# A minibinder against ribosomal protein uL22

The starting design was a helical minibinder of 79 residues, modelled against large ribosomal subunit protein uL22 from Gammaproteobacteria. Every structure and binding outcome described here was computed, not measured.

Target sequence: MTQTVTAKLRNYRSSAQKIRELVCLLKGRSVEKALDNLVYCQRKGAIMLKKLLESSIANAENNLGLDIDELIVSKVVVDEGATLKRFRARAKGRGTRILKRTCHVMVELKNMEEE

Starting binder sequence: SDEEDEEEYIQMVVEILESFLENNGFGDNSKEILRSILEQFKEDKGPNQFQRLLERVKSADMPEKHKKMMVSVIERIIQ

Predicted starting complex, target first:
Amino acid sequence: MTQTVTAKLRNYRSSAQKIRELVCLLKGRSVEKALDNLVYCQRKGAIMLKKLLESSIANAENNLGLDIDELIVSKVVVDEGATLKRFRARAKGRGTRILKRTCHVMVELKNMEEE
Amino acid sequence: SDEEDEEEYIQMVVEILESFLENNGFGDNSKEILRSILEQFKEDKGPNQFQRLLERVKSADMPEKHKKMMVSVIERIIQ
Repeated sequence: MTQTVTAKLRNYRSSAQKIRELVCLLKGRSVEKALDNLVYCQRKGAIMLKKLLESSIANAENNLGLDIDELIVSKVVVDEGATLKRFRARAKGRGTRILKRTCHVMVELKNMEEE
Repeated sequence: SDEEDEEEYIQMVVEILESFLENNGFGDNSKEILRSILEQFKEDKGPNQFQRLLERVKSADMPEKHKKMMVSVIERIIQ
């Protein structure tokens, strides 16, 4: 019997593309291996993914009674969010358009099924 | 800046905890209390912000199981 838990983060200030580059560190791996991979990655996105993974682990422990060593990352979904447009006035009339991309991230964990 | 980075971090933590509330079997009463605590957390900036969050959760009028679940996730996230 497969049991799953999820954790989501909406409106994270990063492009979806940047987070998708990190998906291979997580998807299909044991949670312990995924955490190891994220600890050695110093990008802001890896820090966020570690915290999102920790939230899902807490869900599995609290609601399903599963230990971290029983969990596999089954899905990582990254969707594009809103793109915020910022315009900063500068001296002498120069303006800079700044694009602030956002994304939505979902992590799903499942238990290992053993016979 | 450091202040913008801190605000982004706090907002990220709030968003993760909001999702945790929705996905972890809290009853409507506990969710209402915890959402109020998270709003206070966002507004109550300054030193010891996370400690005050934990204290509000521990003192809230909700089942001890729900308090323990919430303390557990907060502690995992802020380490």

The binder sat with helices 1 and 4 against the target. On helix 1, Met12, Glu15 and Ile16 packed around target Leu9, Ser19 met the strand at target Lys8, and Phe20 rested on target Ala58 and Asn59. On helix 4, Met69, Val73, Arg76 and Ile77 followed the target helix from Asn62 back to Lys51.

Each variant was made from, and compared with, the best design so far, called the incumbent. All substitutions were in the binder.

## Met69Gln

Met69, on helix 4, packed against target Asn62. In terms of predicted binding, Met69Gln was an improvement over the starting design, and it became the incumbent.

Gln69 kept that packing. Nearby, binder Asn23 gained a backbone hydrogen bond to target Asn63, and binder Asn24 moved its hydrogen bond from target Asn63 to Asn62. An amide may have suited this asparagine-rich patch better than a nonpolar side chain.

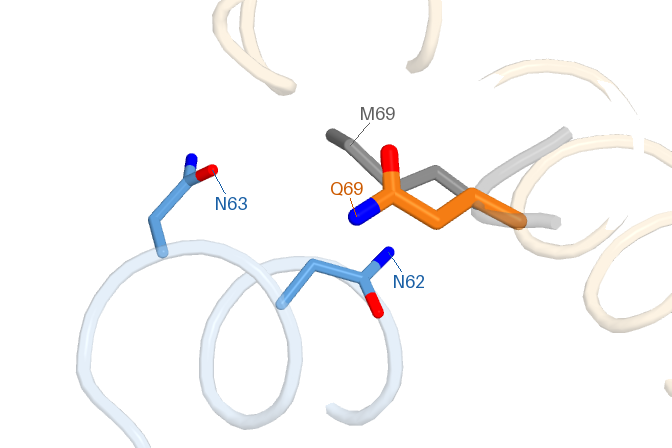
Met69Gln beside target Asn62 and Asn63, with the old side chain gray, the new one orange and target residues blue. These views use one predicted model apiece and draw its polar contacts as dashes; the discussion ignores those that don't recur across predictions.

## Ser19Asp

Ser19, on helix 1, packed on target Lys8 and hydrogen-bonded to its backbone. In our computational screen, Ser19Asp was predicted to strengthen binding, and it was carried forward.

Asp19 kept both interactions and also reached target Ala7. Binder Tyr9 and Asn24 gained hydrogen bonds to target Lys51 and Asn59, respectively, though a few other contacts lapsed. A carboxylate is a good acceptor for a backbone NH, which may explain its fit along this strand.

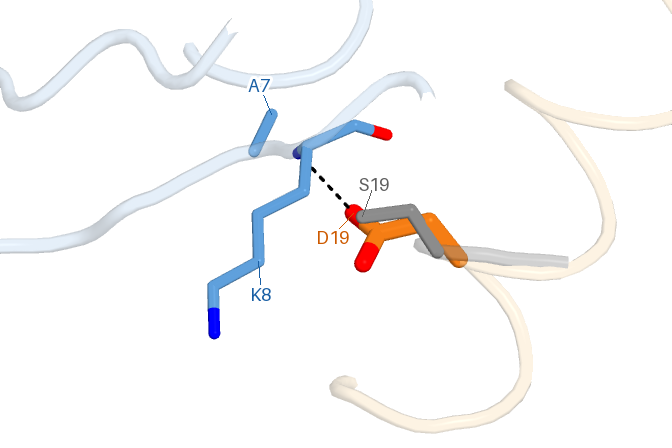
Ser19Asp beside target Ala7 and Lys8.

## Glu8Pro and Phe20Asp

On helix 1, Glu8 formed a salt bridge with target Arg13, and Phe20 packed on target Ala58 and Asn59. The pair appeared highly detrimental to predicted binding and was dropped.

Pro8 had no steady target contact, and Asp20 traded the ring's packing for a hydrogen bond to target Asn59. Proline tends to disrupt helices, and aspartate is costly to bury, so either could have been responsible.

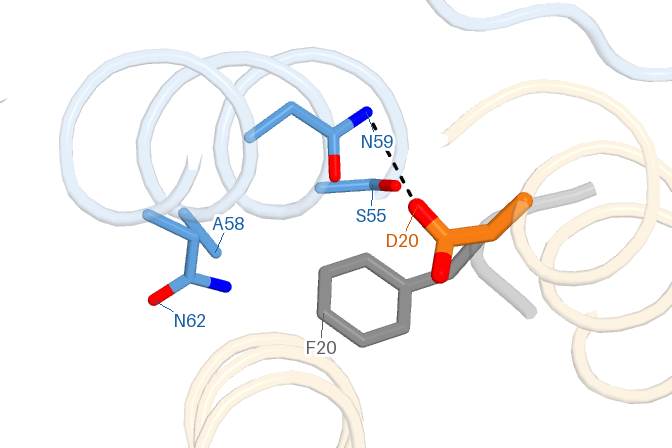
Phe20Asp with target Ser55, Ala58, Asn59 and Asn62.

## Asp5Tyr and Gln69Ser

Asp5, early in helix 1, formed a salt bridge with target Lys44, while Gln69 packed on target Asn62. For modelled binding, this variant was a step backward, and the incumbent stayed.

Tyr5 packed on the lysine without pairing with its charge, and the short Ser69 only grazed Asn62. Binder Asn24 also exchanged its hydrogen bonds to target Asn59 and Asn62 for one to Asn63. Lost charge or lost reach may have mattered, but the two were not separated.

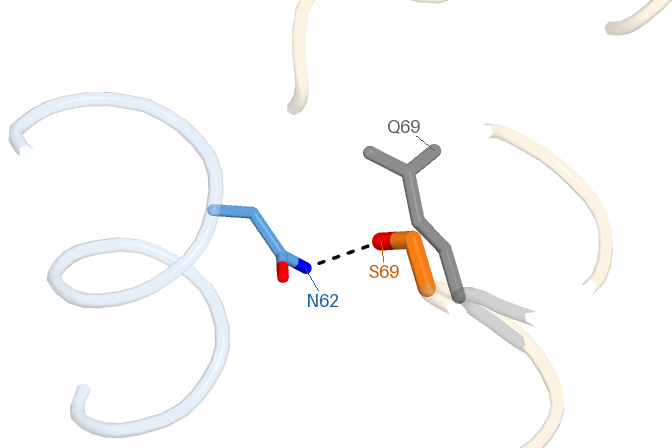
Gln69Ser beside target Asn62.

## Gln11Glu

Gln11, on helix 1, had no steady contact with the target. Gln11Glu was predicted to leave binding about unchanged and was not kept.

Glu11 did form a salt bridge with target Arg13. That arginine was already paired with binder Glu8, so another acidic partner may have added little.

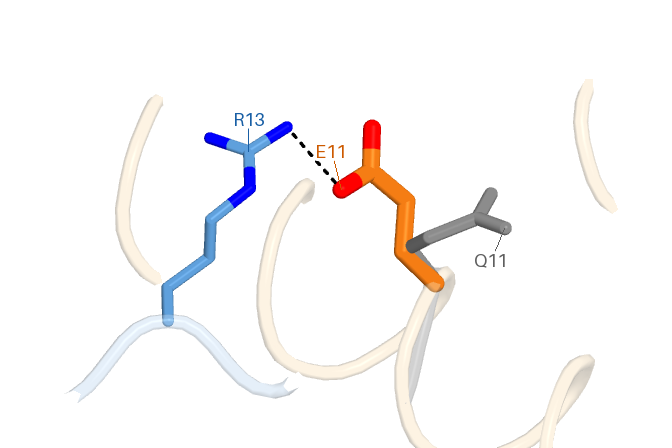
Gln11Glu beside target Arg13.

## Asp5Glu

Asp5 was the binder's salt-bridge partner for target Lys44. Lengthening it to glutamate appeared inconsequential for predicted binding, so the incumbent remained.

Glu5 made only fleeting contact with the lysine. This suggested that a close salt bridge was dispensable here, at least while the negative charge stayed nearby.

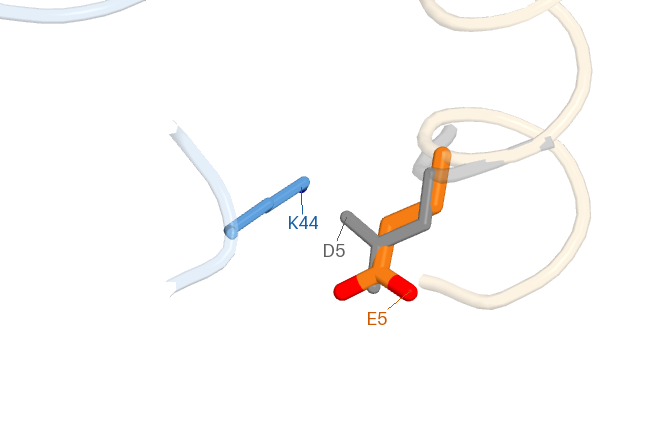
Asp5Glu beside target Lys44.

## Glu8Arg and Met12Gln

Glu8 paired with target Arg13, and Met12 lay among target Leu9, Tyr12, Met48 and Lys51. In terms of predicted binding, the variant fell far behind the incumbent and was discarded.

It could not be placed on the target with confidence, so its contacts were unknown. Arg8 would have faced a like charge, and Gln12 would have put an amide in a largely hydrophobic pocket. Either was a plausible cause.

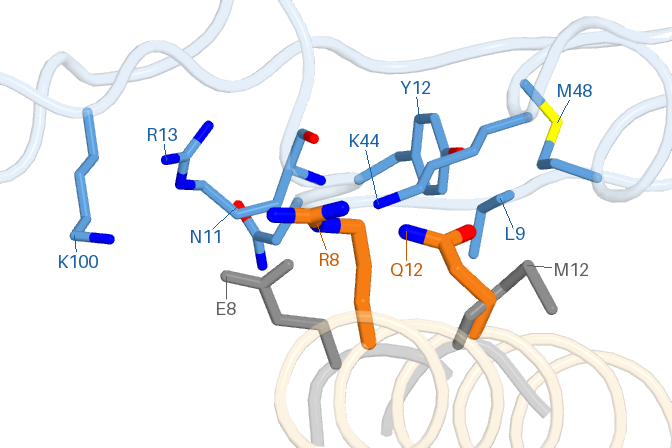
Met12Gln and Glu8Arg laid onto the earlier design's pose, with target residues including Leu9, Tyr12, Arg13 and Met48.

## Asp19Trp and Val73Met

Asp19 lay against target Ala7 and Lys8, bonding to the latter's backbone, and Val73 on helix 4 packed on target Ser55 and Ala58. Together, the substitutions were predicted to weaken binding greatly and were not kept.

The model gave no reliable binding position. Both new side chains were larger and may have crowded the interface, and tryptophan also lacked aspartate's acceptor oxygens.

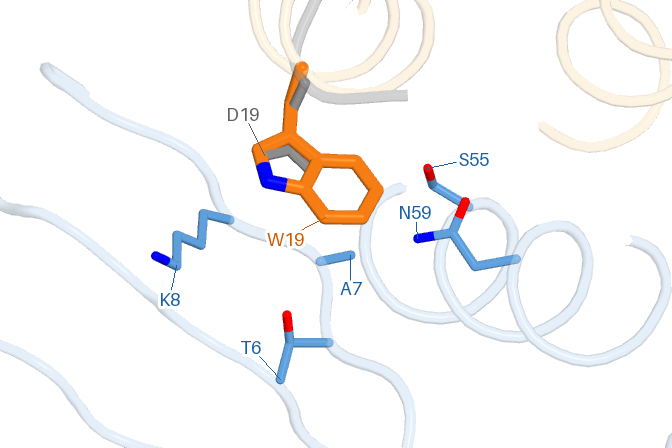
Asp19Trp laid onto the earlier design's pose, with target Thr6, Ala7, Lys8, Ser55 and Asn59.

## Asn23Leu

Asn23, at the end of helix 1, made a backbone hydrogen bond to target Asn63. Asn23Leu appeared detrimental to modelled binding and was set aside.

Leu23 kept that bond, while binder Asp19 lost its packing on target Ala7. The contacts explained little, though a nonpolar side chain may have been a poor match for these polar surroundings.

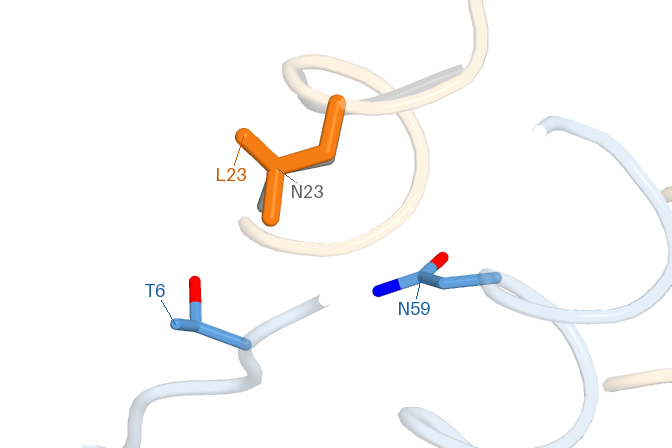
Asn23Leu with target Thr6 and Asn59.

## Glu8Asp and Arg76Gln

Glu8 paired with target Arg13. Arg76, on helix 4, packed on target Glu54 and Ile57 and formed salt bridges with target Glu54 and Glu61. For predicted binding, the variant was a step back from the incumbent and went no further.

Asp8 still touched Arg13 but lost the salt bridge, and Gln76 only brushed Glu54. Binder Tyr9 and Asn24 lost hydrogen bonds too. Broken charge pairing was a likely cause, though neither site could be singled out.

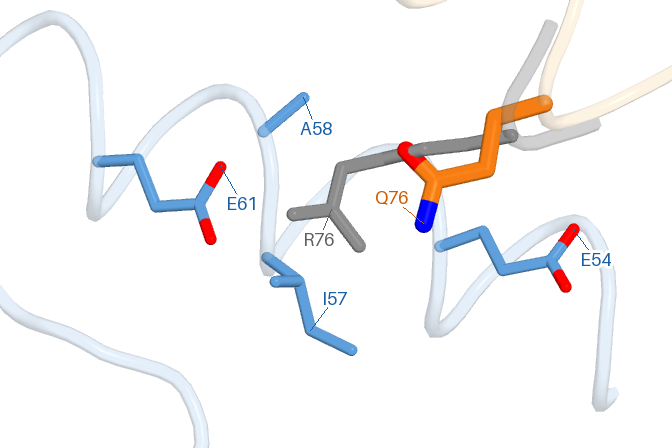
Arg76Gln with target Glu54, Ile57, Ala58 and Glu61.

## Phe20His and Gln69His

Phe20 rested on target Ala58 and Asn59, and Gln69 on target Asn62. The two histidines were predicted to leave binding much as it was, and they were not adopted.

His20 hydrogen-bonded to target Ser55 and Asn59, and His69 to target Asn59 and Asn62. Meanwhile, binder Ile16 lost its packing on target Leu52, and binder Tyr9 its bond to target Lys51. The new polar contacts may only have offset these losses and the cost of shedding water.

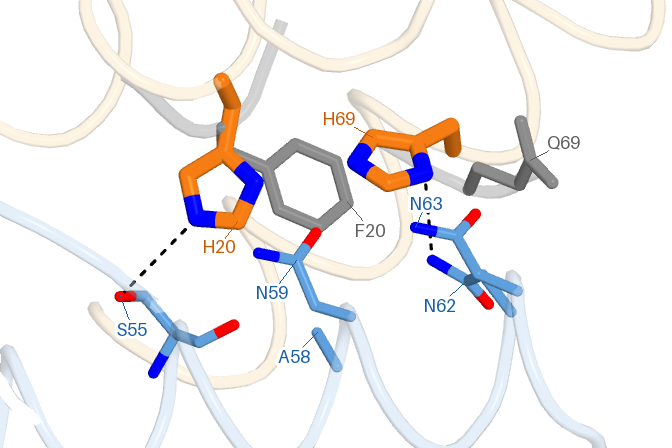
Phe20His and Gln69His with target Ser55, Ala58, Asn59, Asn62 and Asn63.

## Asp5Glu and Val13Ile

Asp5 paired with target Lys44, while Val13, also on helix 1, had no steady target contact. The combination appeared beneficial to predicted binding and became the incumbent.

Glu5 held the salt bridge this time, and Ile13 packed on target Lys51. Since Asp5Glu alone had made no clear difference, the gain pointed to Val13Ile, possibly in concert with Glu5. Isoleucine's extra carbon probably let it reach the nonpolar stem of the lysine.

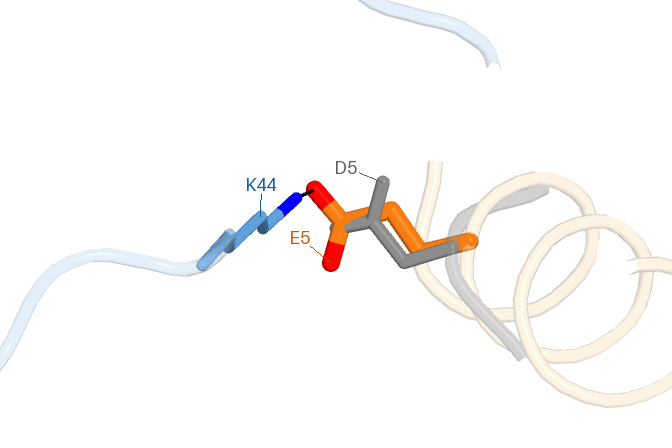
Asp5Glu, from the variant with Val13Ile, beside target Lys44.

## Asp61Glu

Binder Asp61 sat in a loop with no steady target contact. In terms of computed binding, Asp61Glu was neither a gain nor a loss, and it was not retained.

The glutamate made no steady contact either, as might be expected of a conservative change away from the interface.

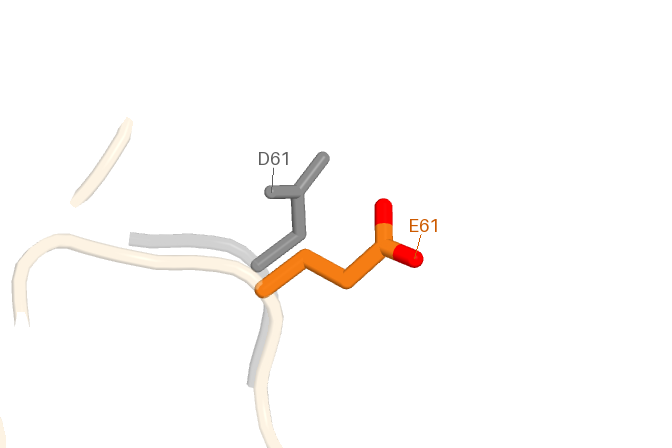
Asp61Glu, with no target residue close enough to be drawn.

## Arg76Trp

Arg76 lay on target Glu54 and Ile57 and bridged target Glu54 and Glu61. Arg76Trp was predicted to weaken binding severely, so the incumbent stood.

The binder shifted, leaving Trp76 without a steady contact. Binder Glu4 lost a salt bridge to target Lys100, and binder Tyr9 and Asn24 lost hydrogen bonds. This single substitution suggested that the arginine helped anchor helix 4 on the acidic patch, which a bulky, neutral ring could not do as well.

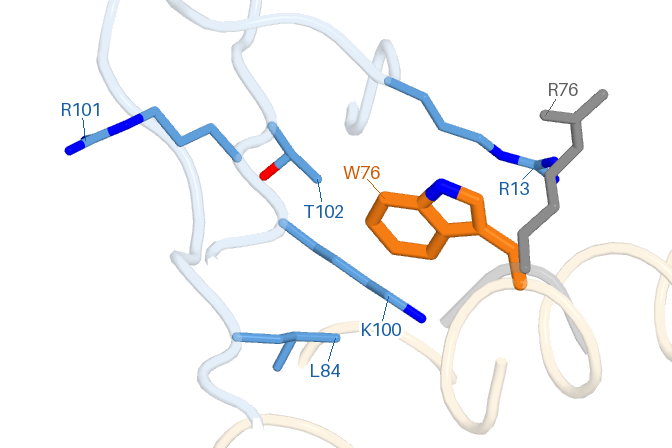
Arg76Trp with the old binder laid onto the new pose, near target Arg13, Leu84 and Lys100.

## Arg76Trp and Ile77Leu

Next to Arg76 and its glutamate partners, binder Ile77 packed on target Lys51 and made a backbone hydrogen bond to it. Substituting both appeared very damaging to predicted binding, and the variant was dropped.

Leu77 kept isoleucine's contacts. Trp76 here packed on target Glu54, Ile57 and Ala58 and hydrogen-bonded to target Glu61. Even well seated, the ring apparently could not make up for the salt bridges.

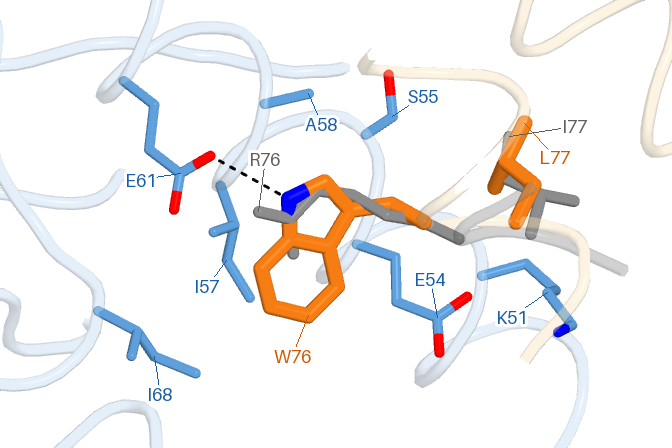
Arg76Trp and Ile77Leu with target residues including Lys51, Glu54, Ile57, Ala58 and Glu61.

## Asn23Thr

Asn23 contacted target Asn63 through a backbone hydrogen bond. For modelled binding, Asn23Thr was level with the incumbent and did not replace it.

Thr23 hydrogen-bonded to target Asn59 instead, while binder Asn24 gave up its bond to Asn59 and gained a backbone bond to Asn63. The neighbors had effectively swapped partners, which suggested that a small polar residue could serve here where leucine had fared worse.

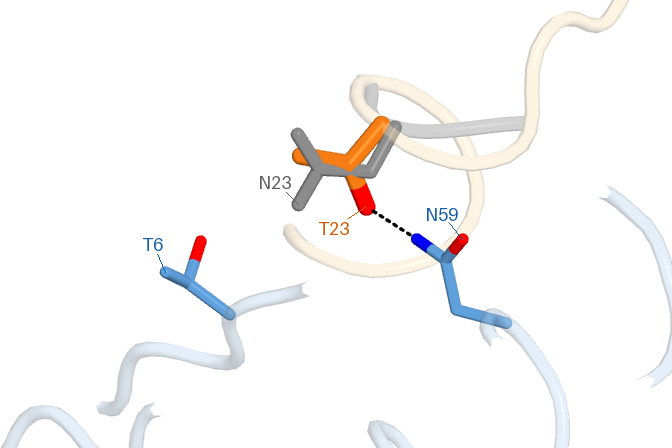
Asn23Thr with target Thr6 and Asn59.

## Asn23Gln and Arg76Trp

Asn23 bonded to target Asn63, and Arg76 paired with target Glu54 and Glu61. This variant was predicted to bind far more weakly and was not kept.

The binder took a different position, with Gln23 on target Leu9 and Arg10, and Trp76 on target Arg13, Leu84 and Lys100. Arg76Trp alone had already caused a large predicted loss, so little could be inferred about Gln23.

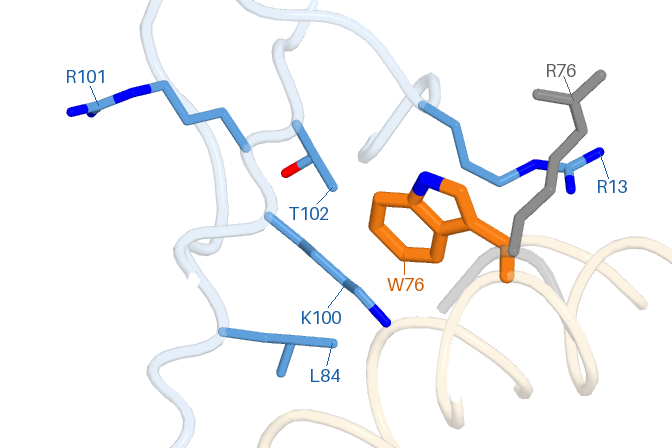
Arg76Trp with the old binder laid onto this variant's pose, near target Arg13, Leu84 and Lys100.

## Gly27Lys and Ile77Leu

Gly27, in a loop, had no steady target contact, while Ile77 sat against target Lys51. The pair appeared to matter little for predicted binding, and the incumbent was retained.

Lys27 found no steady partner, and Leu77 preserved the packing and backbone bond. Binder Tyr9, Met12 and Val73 each lost a contact without evident cost. Leucine thus seemed tolerated, further implicating Trp76 in their earlier pairing.

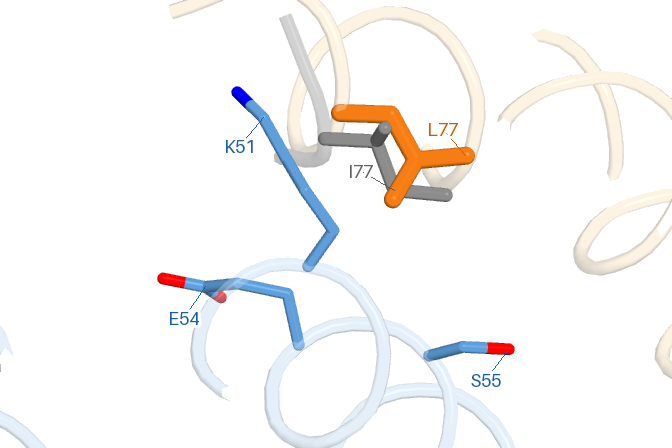
Ile77Leu with target Lys51, Glu54 and Ser55.

## The final design

The best design overall carried Asp5Glu, Val13Ile, Ser19Asp and Met69Gln. It was predicted to bind far better than the starting design, with a confidently modelled interface.

Final binder sequence: SDEEEEEEYIQMIVEILEDFLENNGFGDNSKEILRSILEQFKEDKGPNQFQRLLERVKSADMPEKHKKQMVSVIERIIQ

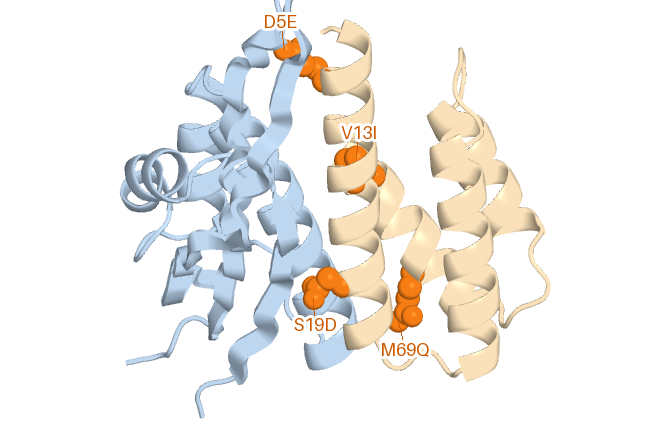
The final complex, with the target pale blue, the binder pale orange and the side chains that differ from the start as orange spheres.

## What the predictions favored on uL22

At the center, the predictions favored hydrophobic side chains. Binder Met12 and Ile16 covered the patch around target Leu9, Met48 and Leu52, while Ile13 and Ile77 packed on target Lys51, with leucine apparently acceptable at 77. Val73 and Phe20 lay over target Ala58.

Around this center, they favored complementary charge and polarity. The clearest preference was for arginine at binder position 76, facing target Glu54 and Glu61. Acidic residues at binder positions 4, 5 and 8 met target Lys100, Lys44 and Arg13, and Asp19 suited the backbone of target Lys8. Near target Asn59, Asn62 and Asn63, the models favored glutamine at binder position 69 and asparagine or threonine at 23.

The clearest substitutions to avoid were tryptophan at 76 and, less severely, leucine at 23. Proline or arginine at 8, glutamine at 12, aspartate at 20 and bulkier residues at 19 and 73 were also suspect, though each was tested only in a pair. Extra salt bridges or hydrogen bonds did not by themselves ensure better predicted binding.